The starting design is a 72-residue minibinder that lays one of its strands alongside a strand of its target, a multidrug resistance protein from Gammaproteobacteria.

Target: MKLNALVNLTTLKVTTAFIMTIAMSSALTACAPANEQQTDTQVVQTVKLSPVMTNAKQYTRTFPAEVAAVKTIDLSFEVSGRLINTKLQTGSVANEGEILAQIDPTLFKQRVQEAQTRLKQAARDLKRIEATAKNGLASQSQLDNAKTNFELAEIALSKAEQDLSYTSLSAPFNAQVSERLVENGNYVKAGDIIAKLQDVSLFYFNVNVPERLLSSYQQGSLVKTEAHIISAPEKKYELTYIEHATQPDPITQTYKVVFAAQVSDNSLTPGARAIVKVSLQDNANDDVMLIPFNALQGSNADGFHVWAYDKTNSTVQKRNVEVLKVDNNMAAIAQGLNKDDLVVAAGAPKMREGLAVKPYKAEL

Starting design: SRLRSDNDVRFIDARLEDRRITARFRYRGMTITNNLPVNANIPGAEVRPRGDRYEVYVELAGERFRFVLRRQ

The two are predicted to dock like this:
């Protein structure tokens, strides 16, 4: 599929707008009097409550990755000339704005100077003819000719200045030389590729991922992605997910996933071997609740239950539960509890439906 | 960004294959090849789909350039 371009050459100015809203909330400490009056003759049981805990956690996976450049440069001159300055050794890095190559500008500077002189002459001639025309002593044809000559001289100067500007090539971003095709002192023709470079400021990290993990990325389970180079593991790169392949590799049954990183310190080169570390949230166990073993009542034969605390009434209700696993300290509950529930941990054998209870408060 | 010389940046061609845009430009004697997904969101290399078009952003020498690409 070919794309037609509408080129809008727009210089975007980076606008930094800082709107700092200082919200001073005065927290009024409303001391509601904690007045628990015992006006009822009924004895209230003291119990120890435990919050229901979840088993949700984050975990990591690591993958080997291939580092690739996002941009490549085929370096050439728009004009012909002899190379006089180049730092195009294979493997070297040029920073943004650094001169990559230069041809001898002497002749081009002379052509600019000649065009400047011709423009000055045409400007003086135009002024003279304009003054003469105001006095009625020059024809419209003479004025038109002088104006045309001035405009032609302007164009010639602009062209000479453009050609001079083409004698130096500067790096548009941080780049590493991947291939050098010429030597200093060589004559080069306009359009001849003299070197190839690769962007070292923006990289792809290519990994192969099994389908199960790919589904987790698509469902928003991805928390963090970072990488390090095998030979220099202390340097970390924060990655952004970009895309993944639509079809798996037929041999490995894995999908190619592409991450990217922006790098500003020239610490990374294309072709490096990296380890990508992906942090995921495990949602498969998010439905599993954990309670202290002492809170669990009943048996396999009779069914299991807990006593859920009702904050509104300060009472307990029997809640039937489905138990997955029990150890000495904790019970894993598959159904019957929610993460905000409170259960009776101490005193549970003495509970009955709707019993009024008083939560025990530990001091410290 | 008013009138700028077209001799600084000139679009050559682009292809869209498999949700990736490979675009080539001429910049001051250099041919630059970008290979970007249609939803790229990297500082200095963005693509924004807009109906039947793609807005492609690239940063060169501290300046940000915008190209609008249409399907044929």
């Amino acid at each position: 599929m070919k794309l037609n371009a509408l080129v809008n050459l727009t210089t975007l100015k980076v606008t930094t707008a800082f709107i700092m809203t200082i919200a001073m909330s005065s927290a009024l400490t409303a001391c509601a009097p904690a007045n628990e009056q015992q006006t009822d003759t009924q004895v209230v049981q003291t119990v120890k409550l435990s919050p229901v805990m979840t088993n949700a956690k984050q975990y990591t996976r690591t993958f080997p990755a291939e580092v690739a450049a996002v941009k490549t440069i085929d370096l050439s001159f728009e004009v012909s000339g002899r190379l006089i300055n180049t730092k195009l050794q294979t493997g070297s890095v040029a920073n943004e704005g650094e001169i990559l190559a230069q041809i001898d500008p002497t002749l081009f500077k002379q052509r600019v100077q000649e065009a400047q002189t011709r423009l000055k002459q045409a400007a003086r001639d135009l002024k003279r003819i304009e003054a003469t025309a105001k006095n009625g002593l020059a024809s419209q044809s003479q004025l038109d000719n002088a104006k045309t000559n001035f405009e032609l001289a302007e164009i010639a100067l602009s062209k000479a200045e453009q050609d001079l500007s083409y004698t130096s090539l500067s790096a548009p971003f941080n780049a590493q030389v991947s291939e050098r095709l010429v030597e200093n002192g060589n004559y080069v023709k306009a359009g001849d590729i003299i070197a190839k470079l690769q962007d070292v400021s923006l990289f792809y990290f290519n990994v192969n991922v099994p389908e199960r993990l790919l589904s987790s990325y698509q469902q928003g389970s991805l928390v963090k992605t970072e990488a390090h180079i095998i030979s220099a593991p202390e340097k970390k790169y924060e990655l952004t997910y970009i895309e993944h392949a639509t079809q798996p590799d037929p041999i490995t049954q894995t999908y190619k996933v592409v991450f990217a990183a922006q790098v500003s310190d020239n610490s990374l080169t294309p072709g490096a071997r990296a380890i990508v570390k992906v942090s995921l949230q495990d949602n498969a166990n998010d439905d599993v609740m954990l309670i202290p073993f002492n809170a669990l009542q009943g048996s396999n034969a009779d069914g299991f239950h807990v006593w859920a605390y009702d904050k509104t009434n300060s009472t307990v209700q029997k809640r039937n539960v489905e138990v997955l696993k029990v150890d000495n300290n904790m019970a894993a509950i598959a159904q019957g509890l929610n993460k905000d529930d409170l259960v009776v941990a101490a005193g549970a054998p003495k509970m009955r439906e709707g019993l009024a209870v008083k939560p025990y408060k530990a001091e410290l | 960004s008013r009138l700028r010389s077209d001799n600084d940046v000139r679009f050559i061609d682009a292809r869209l294959e498999d949700r990736r845009i490979t675009a080539r430009f001429r910049y001051r004697g250099m041919t630059i090849t970008n290979n970007l997904p249609v939803n790229a969101n990297i500082p200095g290399a963005e693509v924004r789909p807009r109906g039947d078009r793609y807005e492609v952003y690239v940063e060169l020498a501290g300046e940000r350039f915008r190209f609008v690409l249409r399907r044929q």

Binder G29, T31 and T33 pair through the backbone with target S76, D74 and T72. Binder M30 and I32 rest against target P172, while other binder strands meet the target's N-terminal segment. All structures and effects are computed predictions, not measurements. Each variant is built on and compared with the baseline, the best design so far.

The first variant combines I32->H, E59->L and R64->Y, and its predicted effect on binding is unfavorable. Binder I32 lies against target P172 and F173, whereas histidine meets I73 and P172 and leaves F173. A polar ring may suit this nonpolar patch less well, although the changes are not separated.

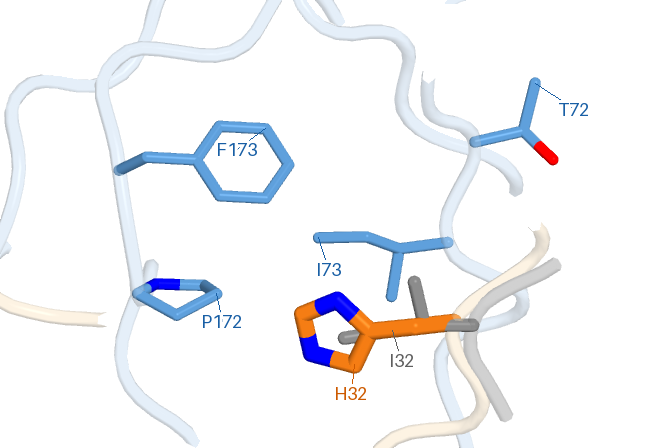
I32->H near target I73, P172 and F173, with the old side chain gray, the new one orange and target residues blue. Here and below, any dashes link polar atoms that lie close in one sampled model; the description keeps to bonds found in a majority of the models.

Compared with the baseline, a binder carrying T33->W, N34->D and R70->H shows a loss of predicted affinity. The backbone bonds to target T72 and N4 survive, and binder D34 still touches target K71, so the contacts do not explain the loss.

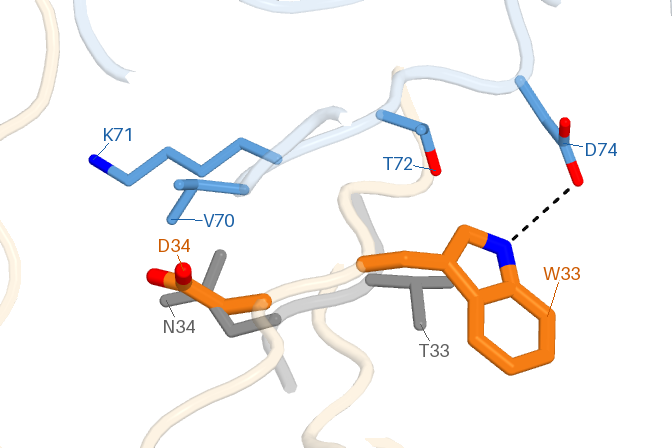
T33->W and N34->D beside target V70, K71, T72 and D74.

The L16->I, M30->Q and A61->S variant ranks below the baseline for predicted binding. It cannot be placed reliably on the target. Binder M30 normally nestles among target I73, L75 and P172, where a polar amide could be costly to bury, but the other changes may contribute.

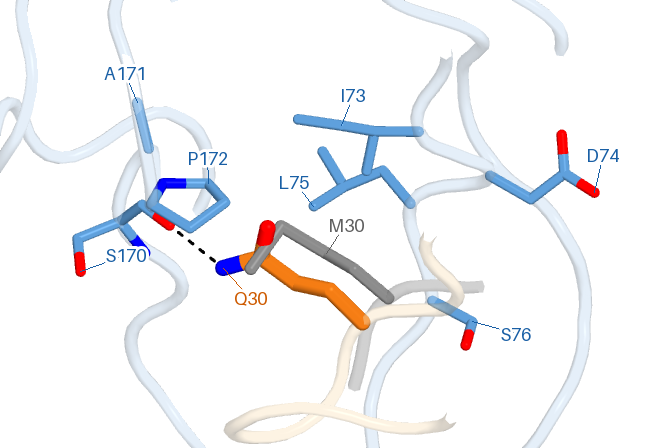
M30->Q among target I73, L75 and P172.

Per the model, F11->L, A14->Q and F65->V together probably impair recognition. The binder shifts, and none of these positions keeps a steady contact. Binder F11 had covered target A5 and V7, and binder A14 had paired with target L3. Removing aromatic rings might also disturb the binder's own packing.

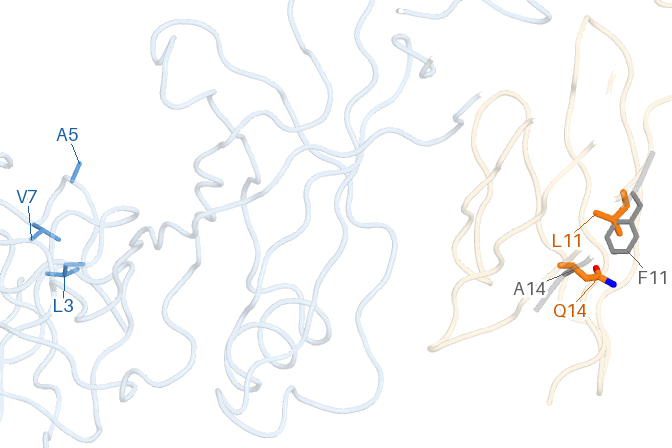
F11->L and A14->Q with target L3, A5 and V7.

For L16->M, R26->Y and G44->E, the computed effect on binding is unfavorable. Tyrosine cannot reproduce the salt bridge from binder R26 to target E78, but with no dependable bound arrangement, the loss cannot be traced to that bridge.

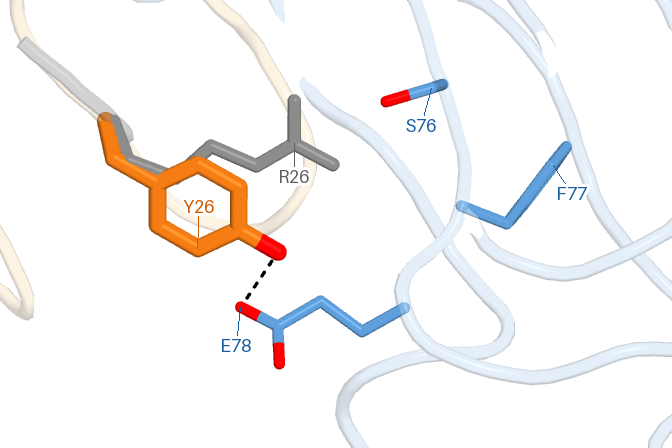
R26->Y near target S76, F77 and E78.

A binder carrying A14->Q, D18->L and M30->Y shows a large loss of predicted affinity relative to the baseline. Its placement is again uncertain. A rigid tyrosine may fit poorly where flexible methionine adapts to target I73, L75 and P172, though it shares suspicion with the other changes.

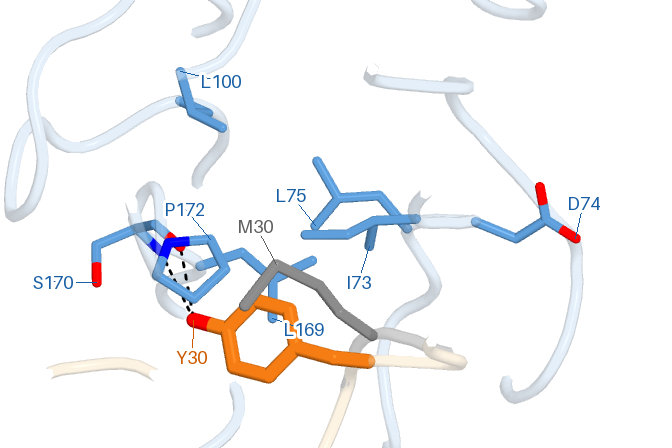
M30->Y with target I73, L75, L169 and P172.

Set against the baseline, the V68->P variant ranks higher for predicted binding and is carried forward. Valine had paired with and leaned on target L6, while proline, which has no backbone NH to donate, makes no lasting contact. The binder shifts, bringing its P37 and I42 against target Y204. Binder R20 also leaves its salt bridge with target E243 and approaches the like-charged target K256. Loosening the hold on L6 may permit a better fit elsewhere.

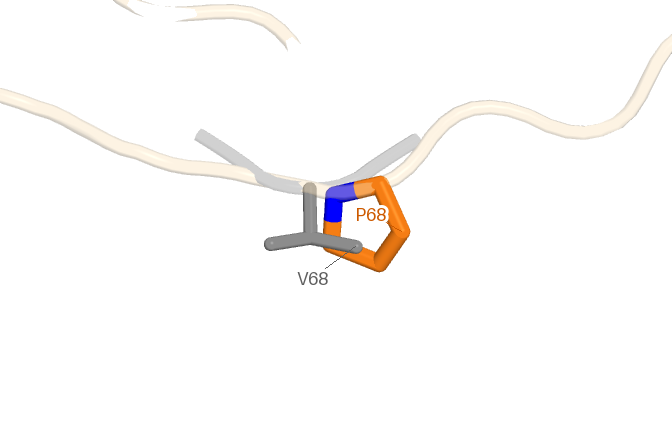
V68->P, with the old binder laid onto the new pose and no target residue near enough to draw.

According to the model, N34->Y probably leaves recognition about the same. Tyrosine lies against target K71 just as asparagine does, so the ring finds no additional partner here. The change is not kept.

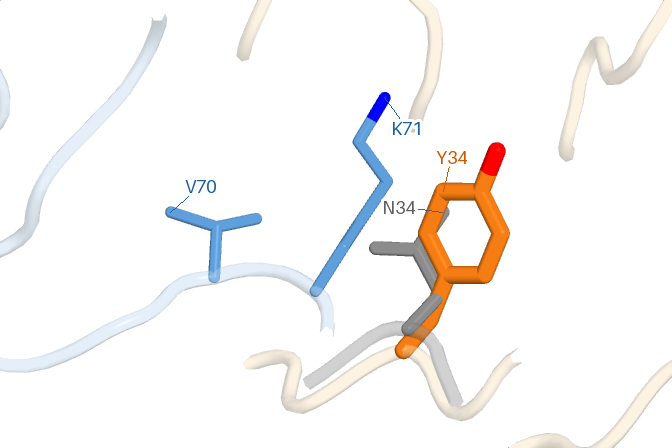
N34->Y beside target V70 and K71.

The predicted effect of R20->K, G29->T and V38->N is strongly unfavorable. No trustworthy complex emerges. Binder G29 sits in a loop and bonds through its backbone to target S76, and a branched threonine may resist a conformation that glycine adopts easily. That explanation is not tested in isolation.

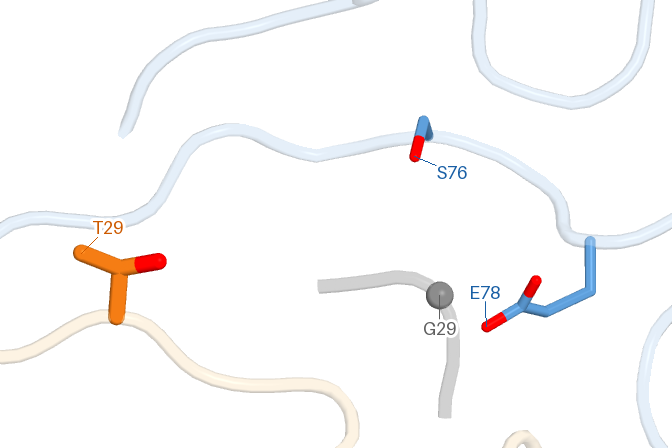
G29->T near target S76 and E78, with the variant laid onto the earlier design's pose.

Relative to the baseline, the binder with R20->I, N39->R and N41->S gains predicted affinity, and all three changes are kept. Binder I20 rests on target E243, removing the positive charge near target K256. Binder R39 forms a salt bridge with E243 where asparagine only touched it, and binder S41 has no steady partner. As the binder moves, its R19 bonds to the backbone of target H244. Better placement of positive charge is a plausible reason for the gain.

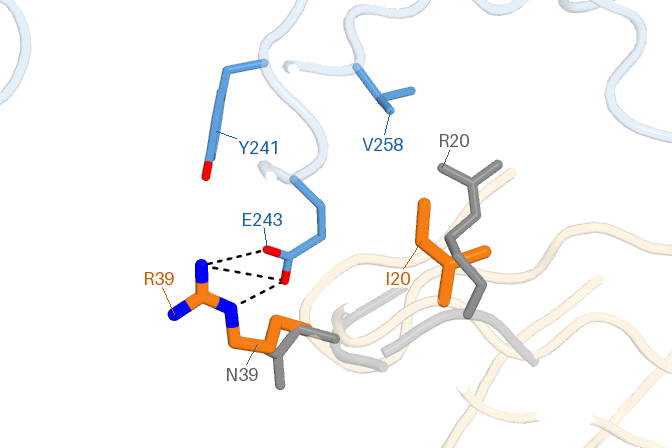
N39->R and R20->I with target Y241, E243 and V258, the old binder laid onto the new pose.

The R26->G, N34->Y and A61->L variant ranks higher for modelled binding and becomes the baseline. Glycine gives up the links to target S76 and E78 that arginine made. In the shifted pose, binder Y34 lies against target V70 and K71, which asparagine had come to merely graze, and binder L61 replaces a backbone bond to target P172 with nonpolar contact. Binder R28 reaches the backbone of target S165, while binder R39 loses its salt bridge. Added packing may outweigh the lost ion pairs. Since N34->Y alone was neutral, any benefit from it appears to depend on context.

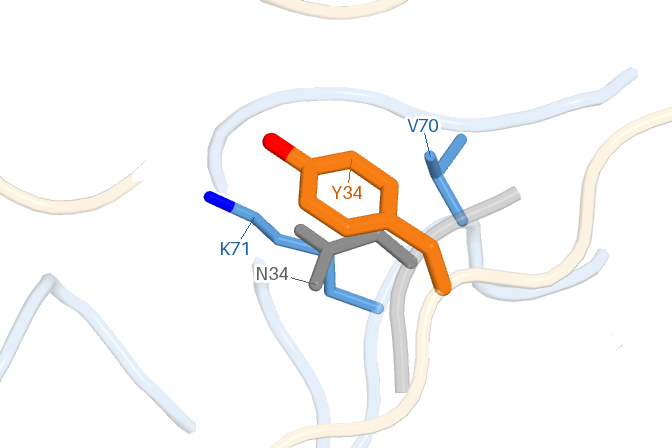
N34->Y alongside target V70 and K71.

By the model's account, T33->S, R39->Y and S41->V probably impair recognition severely. The backbone partner of binder position 33 switches from target T72 to D74, suggesting that the strand slips out of register. Serine favors strands less than threonine does, which could contribute. Binder Y39 also loses the backbone bond and close contact that arginine had with target E243.

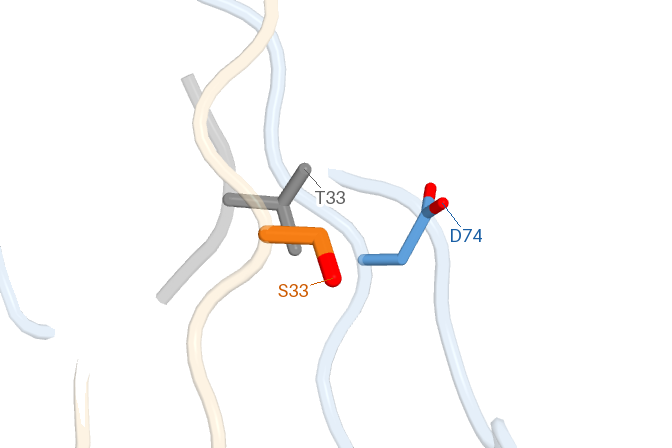
T33->S with target D74, the old binder laid onto the new pose.

The computed effect of I32->M, Y34->V and P37->R is unfavorable. Methionine preserves contact with target P172 and F173, but valine no longer reaches target V70. Binder R37 gains a salt bridge with target E243, yet comes close to target K256, and binder R39 loses its backbone bond to E243. Repulsion and lost contacts may outweigh the new bridge.

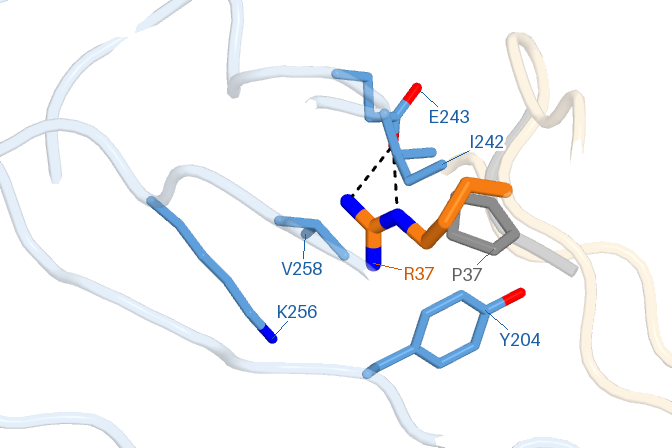
P37->R among target Y204, I242, E243, K256 and V258.

Next to the baseline, the binder carrying L60->D shows a large drop in expected affinity. Leucine only brushes target K71, whereas aspartate forms a salt bridge with it. Elsewhere, however, binder R19 loses its bridge to target E243, binder R28 its bond to target S165, and binder Y34 its contact with target V70. The leucine probably supports the binder's own structure in a way that a short, charged side chain cannot.

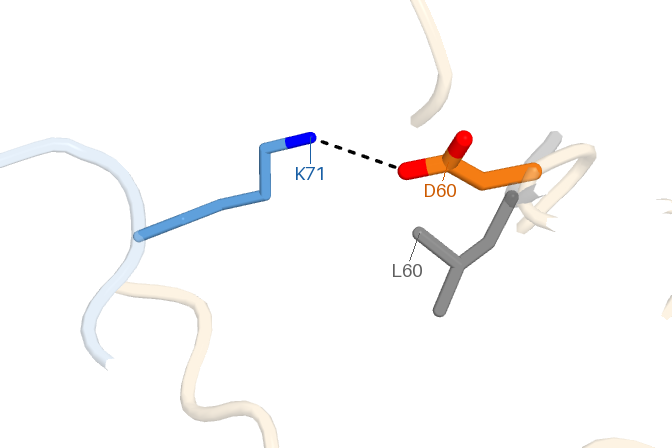
L60->D beside target K71.

The R28->P, R39->P and P49->R variant ranks far below the baseline for predicted binding. Binder P28 touches target Y166 and binder P39 touches target E243, but the hydrogen bonds the arginines made to S165 and E243 disappear, as does one from binder G29 to target S76. Binder position 49 stays clear of the target. Proline's restricted backbone and lack of donors may be unsuitable in these loops.

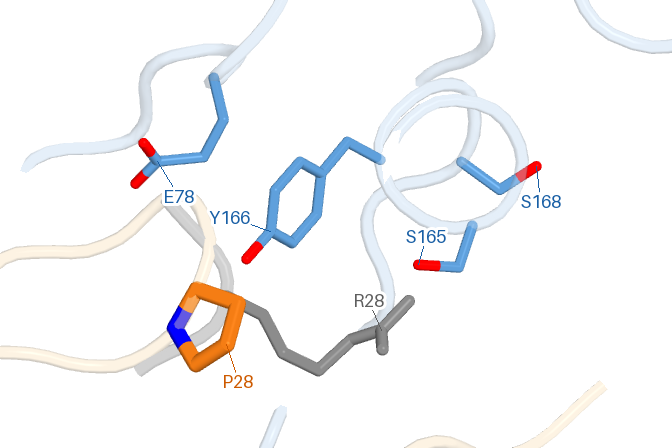
R28->P near target E78, S165, Y166 and S168.

The best design overall carries R20->I, R26->G, N34->Y, N39->R, N41->S, A61->L and V68->P. It ranks far above the start for predicted binding, and its interface is modelled with confidence.

Final design: SRLRSDNDVRFIDARLEDRIITARFGYRGMTITYNLPVRASIPGAEVRPRGDRYEVYVELLGERFRFPLRRQ

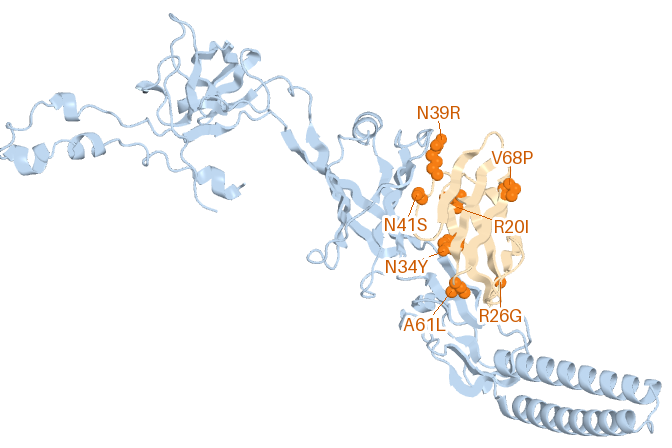
The whole final complex, with the target pale blue, the binder pale orange and side chains that differ from the start as orange spheres.

The predictions favor a binder strand held in register, with its T31, T33 and N35 pairing with target D74, T72 and V70. Around it they favor nonpolar surfaces: binder M30 among target I73, L75, L169 and P172, binder Y27, I32 and L61 around target P172, binder Y34 on target V70 and K71, and binder P37 and I42 against target Y204 and I242. Polar contacts come from loop arginines, with binder R19 and R39 at target E243 and binder R28 at target S165. Pairing with target L6 appears dispensable, as does the salt bridge to target E78.

The clearest thing to avoid is aspartate in place of binder L60. Less certainly, because the changes came in groups, the predictions disfavor more polar residues at binder positions 30 and 32, replacement of G29 or T33, prolines at 28 and 39, and positive charge near target K256. A new salt bridge is not enough when the surrounding packing and hydrogen bonds are lost.